Designing a minibinder against Riemerella MazG

The surface this binder covers is made of helices and adjoining loops, with aromatic and aliphatic side chains set among threonines and a few charged residues. It belongs to a Riemerella protein containing a putative catalytic core domain of the NTP pyrophosphohydrolase MazG.

Target sequence: MDYLKKIDGIVEILSANNRNVEAERIQDLRQAAFTATELLWSVGYELSRMVKTPVIKNMIGNEVEDLIQYCKRIDLLIDEA

Starting minibinder, 66 residues: QSLAEIKRRIYREALRRARREGVRISPDGFARLRELITELAEENGVSVEDVKAFMLKNGYHARFPQ

Computed backbone of the complex, before any changes:
Amino acid sequence: MDYLKKIDGIVEILSANNRNVEAERIQDLRQAAFTATELLWSVGYELSRMVKTPVIKNMIGNEVEDLIQYCKRIDLLIDEA
Amino acid sequence: QSLAEIKRRIYREALRRARREGVRISPDGFARLRELITELAEENGVSVEDVKAFMLKNGYHARFPQ
Repeated sequence: MDYLKKIDGIVEILSANNRNVEAERIQDLRQAAFTATELLWSVGYELSRMVKTPVIKNMIGNEVEDLIQYCKRIDLLIDEA
Repeated sequence: QSLAEIKRRIYREALRRARREGVRISPDGFARLRELITELAEENGVSVEDVKAFMLKNGYHARFPQ
């Protein structure tokens, strides 16, 4: 999986749907991370929290599930909020 | 040696030092790894941003215990 492209696509969807606070949060984490593990761990946690809101789940839920399953495949457990 | 090889060497050494220190997947663990990468990049005259971009583009993982 190209996880950078997946994350960038999620940010684009959030922005296109006027979820600018959420998009900025994910973009901040994307800009701060030094490794794939840090990026996936921090972004995965925040996205798992965001999709507890049904409107956001309808926007990005499938993309977030894809990302979480990728993390499981590489033995990275994402804590849920 | 190429710049890519230097960047790989910096990453591998940073990981080796972090593992020796017992770093775990946590905010503190990630901060420590960033410090080690920064220190090694400076020692080798390589931009920290270039090492970061290289590691992210090439999918380098920090496989620490959770």

All structures and binding outcomes here are computational estimates, and none has been measured. Each round edits the parent, meaning the best design so far, and is compared with it. Edited residues always belong to the binder.

Round 1. Leu33Gln changes helix 2 of the starting design, which cannot be placed reliably on the target, so the leucine's contacts are unknown. With this edit in place, the target is predicted to be engaged far better, and the variant becomes the parent. Gln33 only grazes target Thr35, too little contact to explain the gain.

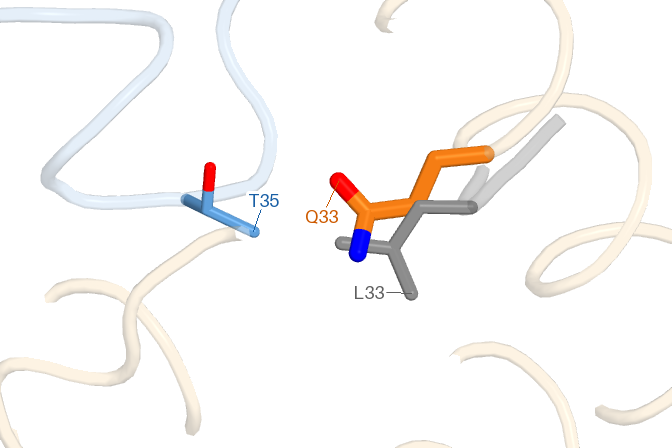
Leu33Gln beside target Thr35, with the old side chain gray, the new one orange and the target's residues blue. The close-ups each come from a single predicted structure, whose polar contacts are dashed; some don't hold up in repeat predictions, and the text doesn't count them.

Round 2. Gly59Pro replaces a loop glycine that brushes target Tyr3 and Ala36. The variant's predicted affinity comes out ahead of the parent's, and the edit is carried forward. Pro59 rests against target Tyr3. Binder Met55 and Leu56 shift from target Phe34 to Thr35 and Leu39 respectively, while binder Tyr60 trades a backbone hydrogen bond with target Ala36 for contact with Ile74. Proline may stiffen the loop in a useful shape.

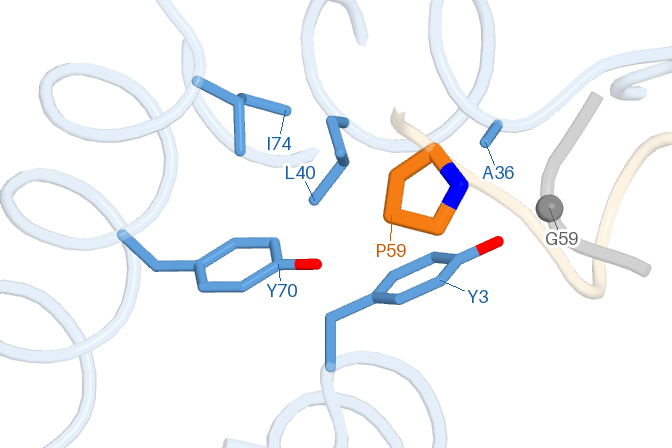
Gly59Pro with target Tyr3, Ala36, Leu40, Tyr70 and Ile74.

Round 3. Lys52Leu alters a helix 3 lysine that lies against target Phe34 and hydrogen-bonds to the backbone of target Gln31. The computed binding call is a large loss, so the parent stays. The variant has no dependable placement, perhaps because leucine keeps the greasy bulk but its side chain cannot donate that bond.

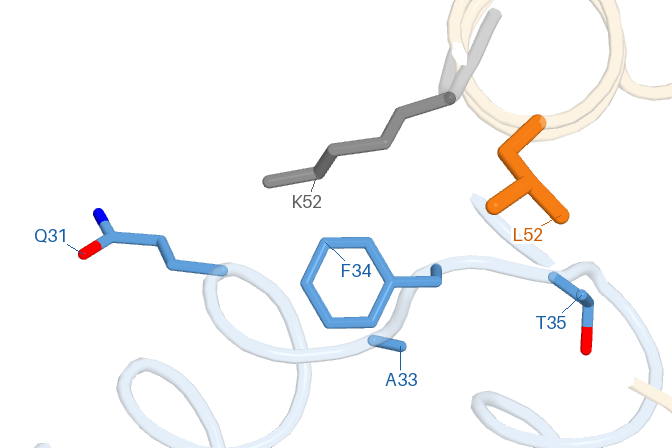
Lys52Leu with target Gln31, Ala33, Phe34 and Thr35.

Round 4. Leu56Ala and Tyr60Phe come together. Leu56, in helix 3, contacts target Thr35 and Leu39 and hydrogen-bonds through its backbone to target Tyr3; loop residue Tyr60 leans on target Ile74. The pair appears to impair modelled binding severely and is dropped. Ala56 merely skims target Leu4, Phe60 skims target Ala36, and binder Arg63 loses contacts with target Thr37 and Asp75. Either the lost bulk or the lost hydroxyl could be responsible.

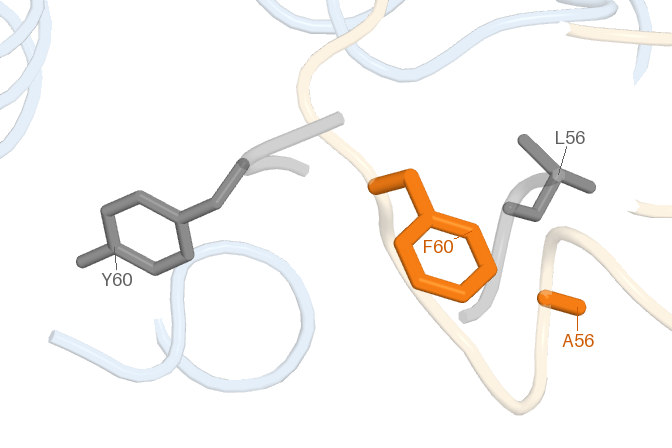
Leu56Ala and Tyr60Phe, with the old binder overlaid on the new pose and no target residue near enough to draw.

Round 5. Ile25Leu changes a loop residue resting on target Trp41, and Met55Lys a helix 3 residue resting on target Thr35. The computed verdict is strongly detrimental, and neither is kept. Leu25 only brushes target Thr37, Trp41 and Leu76, Lys55 retains its contact, and the binder's tail rearranges. A looser fit on the tryptophan or the added charge may be the cause.

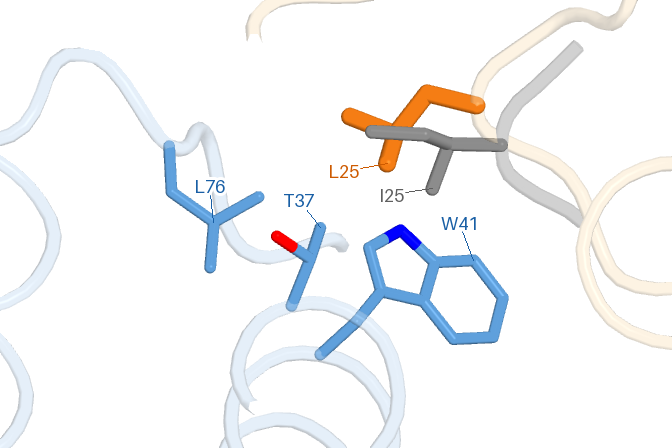
Ile25Leu with target Thr37, Trp41 and Leu76.

Round 6. Gln66Leu edits the binder's last residue, which touches target Leu77 and hydrogen-bonds to its backbone. With leucine in place, predicted engagement is far worse than the parent's, and the edit is discarded. Leu66 finds no lasting contact, and binder Met55 and Tyr60 lose their packing. The glutamine amide may tether the tail.

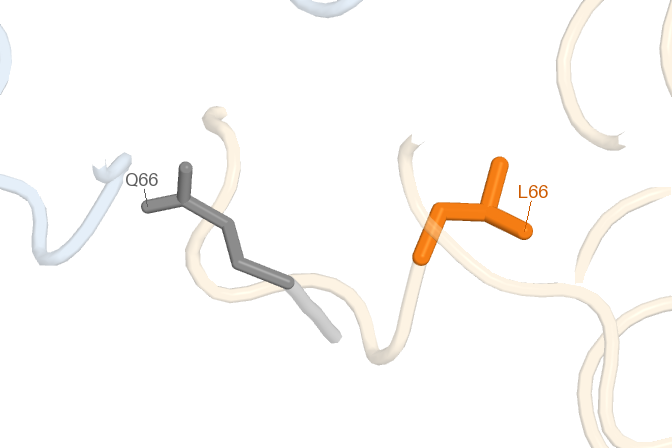
Gln66Leu, with the old binder superimposed on the new pose and no target residue within drawing range.

Round 7. Phe30Tyr adds a hydroxyl to a helix 2 ring seated against target Thr37, Glu38 and Trp41. Predicted affinity comes out far behind, and the parent stands. Tyr30 touches the same residues, so the contacts do not explain the loss; the hydroxyl may be costly to bury.

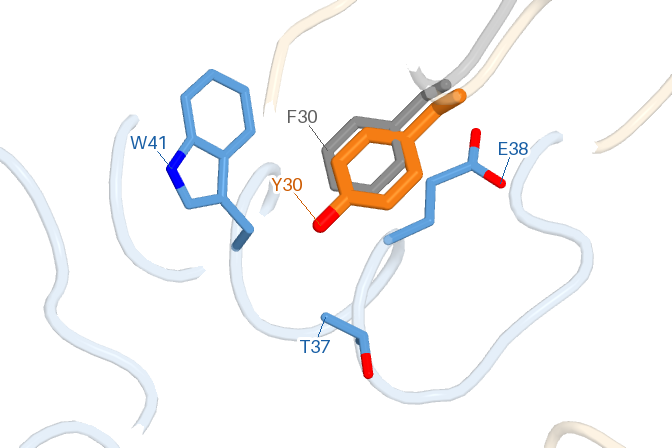
Phe30Tyr with target Thr37, Glu38 and Trp41.

Round 8. Gln66Met again replaces the glutamine bonded to target Leu77. The modelled call is a large loss, and glutamine stays. No reliable binding arrangement emerges. Methionine is similar in length but lacks the amide, suggesting that the hydrogen bond matters more than reach.

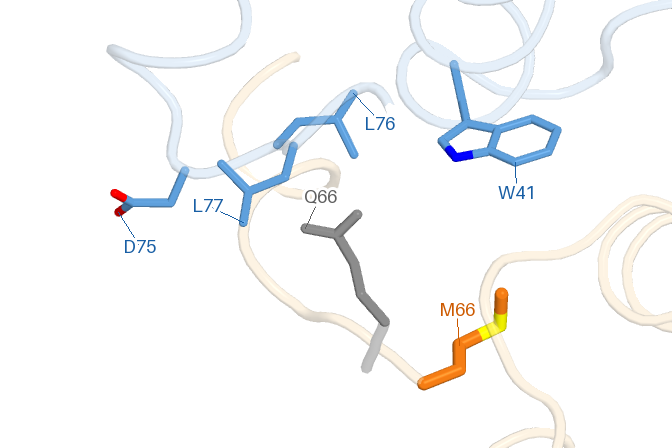
Gln66Met overlaid on the parent's pose, with target Trp41, Asp75, Leu76 and Leu77.

Round 9. Phe30Ile removes the ring facing target Thr37, Glu38 and Trp41, while Lys52Leu removes the lysine contacting target Gln31 and Phe34. Together they appear to weaken predicted binding greatly, and both are set aside. The binder cannot be positioned with confidence. Lys52Leu did this alone in round 3, so the isoleucine's own effect is unknown.

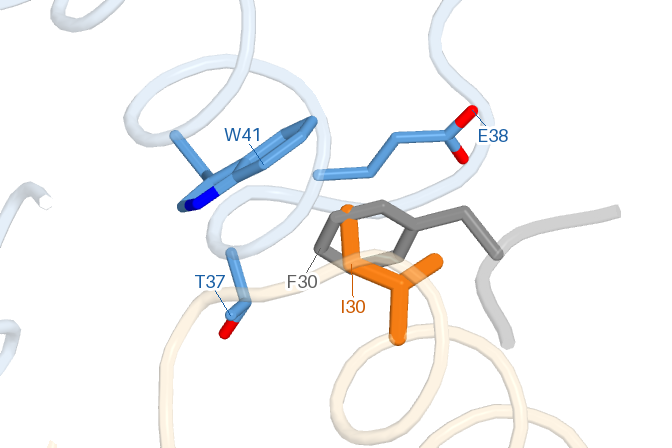
Phe30Ile with target Thr37, Glu38 and Trp41.

Round 10. Ser26Met enlarges a loop residue that lightly touches target Trp41. The predicted verdict is strongly detrimental, and serine is retained. There is no trustworthy pose to inspect. Serine often caps the start of a helix, and this one directly precedes helix 2, so methionine may upset the local shape.

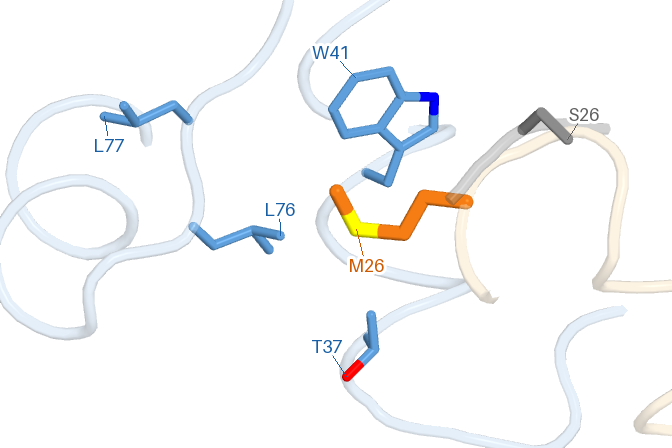
Ser26Met with target Thr37, Trp41, Leu76 and Leu77.

Round 11. Leu56Phe swaps the leucine contacting target Tyr3, Thr35 and Leu39 for an aromatic residue. The target is engaged far worse in the model, and the parent is unchanged. Phe56 lies against target Ala33 and Leu39, without the Thr35 contact or the bond to Tyr3, and binder Tyr60 and Arg63 lose contacts too. The ring is probably too bulky to sit as leucine does.

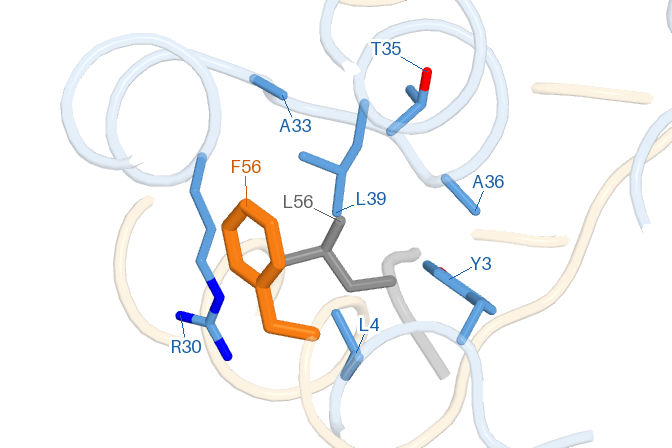
Leu56Phe with nearby target residues, including Tyr3, Ala33, Thr35 and Leu39.

Round 12. Arg34Ile replaces a helix 2 arginine that lies on target Phe34 and forms a salt bridge with target Glu38. Computed affinity falls far behind the parent's, so arginine stays. The variant has no convincing pose, plausibly because short, uncharged isoleucine cannot pair with the glutamate.

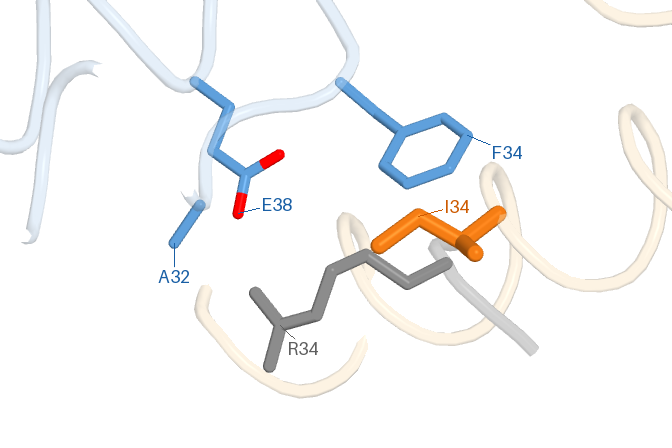
Arg34Ile with target Ala32, Phe34 and Glu38.

Round 13. Gln66Ala trims the side chain that holds target Leu77. The predicted call is a large loss, and the edit is dropped. Ala66 makes no stable contact, and binder Met55, Tyr60 and Arg63 lose packing, although new contacts include a salt bridge from Arg63 to target Asp75. As with leucine and methionine, the missing amide is the likely problem.

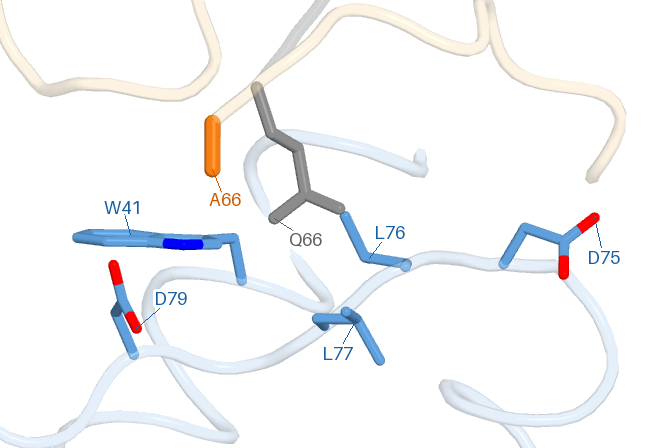
Gln66Ala with target Trp41, Asp75, Leu76, Leu77 and Asp79.

Round 14. Phe30Leu replaces the ring on target Thr37, Glu38 and Trp41, and Tyr60Arg the ring on target Ile74. The pair appears to impair computed binding sharply and is not kept. Leu30 loses target Thr37, Arg60 has no steady partner, and binder Arg63 loses its packing and hydrogen bonds. Either ring may help position the tail, but the effects cannot be separated.

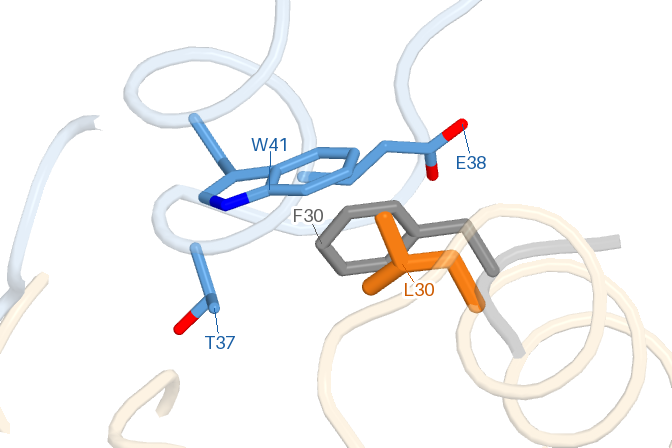
Phe30Leu with target Thr37, Glu38 and Trp41.

Round 15. Asp28Ala in helix 2 and Ala62Thr in the tail change residues with no persistent target contact. The computed verdict is beneficial, and both enter the parent. Neither new residue steadily touches the target. However, binder Met55 gains a backbone-to-backbone hydrogen bond with target Ala36, and binder His61 settles on target Thr35 and bonds to the backbone of Thr37. The benefit seems indirect and could come from either edit or both.

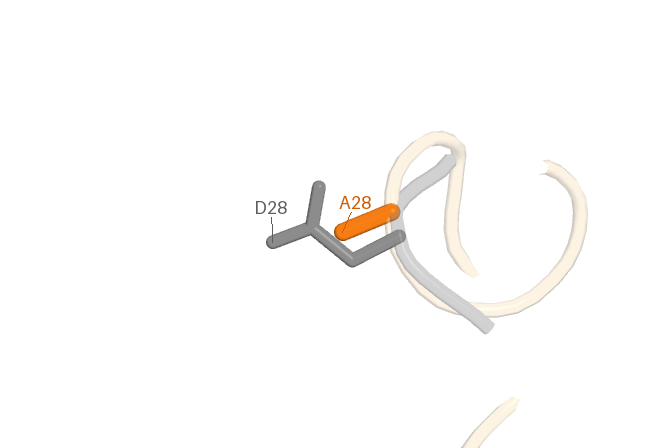
Asp28Ala, with no target residue close enough to show.

Round 16. Met55Gly removes the side chain from a residue that contacts target Thr35 and shares a backbone hydrogen bond with target Ala36. With glycine in place, predicted engagement is far worse, and methionine stays. Gly55 only grazes target Ala36, and binder His61 loses its Thr35 contact and its bonds to Thr37 on the target. Glycine probably both removes packing and loosens helix 3.

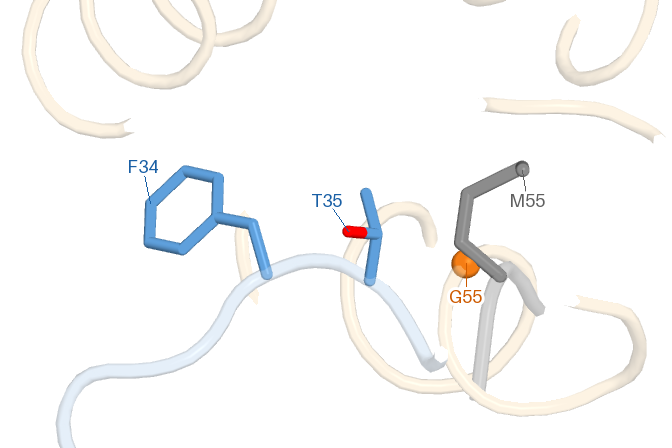
Met55Gly with target Phe34 and Thr35.

Round 17. Met55Gly, at the residue holding target Thr35 and Ala36, is now paired with Arg63Lys. That tail arginine rests on target Thr37 and hydrogen-bonds to the backbones of target Ile74 and Asp75. Predicted affinity comes out behind, and the parent stands. Both new residues make only glancing contacts, and binder His61 again loses its bonds. New hydrogen bonds from binder Tyr11 to target Phe34 and binder Thr62 to target Thr37 may explain why the loss is milder than with Met55Gly alone.

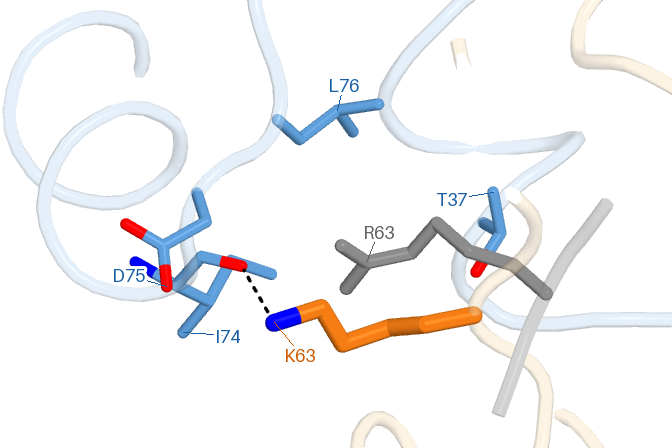
Arg63Lys with target Thr37, Ile74, Asp75 and Leu76.

The best design is that of round 15, carrying Asp28Ala, Leu33Gln, Gly59Pro and Ala62Thr. It is predicted to bind far better than the start, with a confidently modelled interface.

Final sequence: QSLAEIKRRIYREALRRARREGVRISPAGFARQRELITELAEENGVSVEDVKAFMLKNPYHTRFPQ

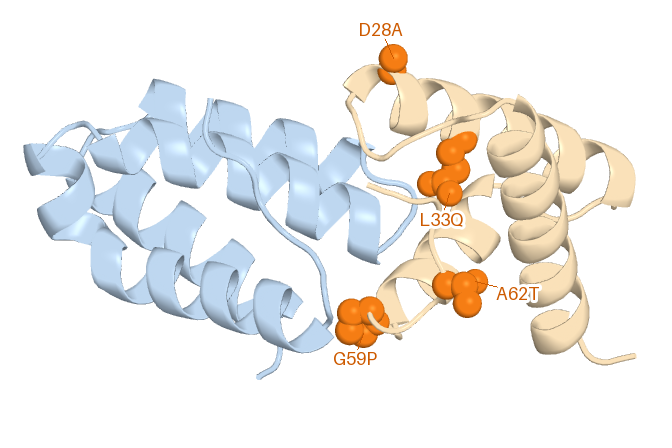
The final complex, with the target pale blue, the binder pale orange and side chains that differ from the start as orange spheres.

The predictions favor a binder that covers target Phe34, Thr35 and Trp41 with closely fitted side chains. On the binder, that means phenylalanine at 30 against target Trp41, methionine at 55 and leucine at 56 over target Thr35, and proline at 59 against target Tyr3. Binder Ile25 and Tyr60 also provide packing, though neither was edited alone.

They also favor polar anchors around that patch: binder Arg34 paired with target Glu38, and binder Lys52, His61, Arg63 and Gln66 hydrogen-bonded to the target's backbone. Binder Gln33 and the Ala28 and Thr62 pair are favored despite little or no direct contact. The changes to avoid, as modelled, are nonpolar replacements at binder positions 34, 52 and 66, a hydroxyl on the ring at 30, added bulk at 26 or 56, and glycine at 55.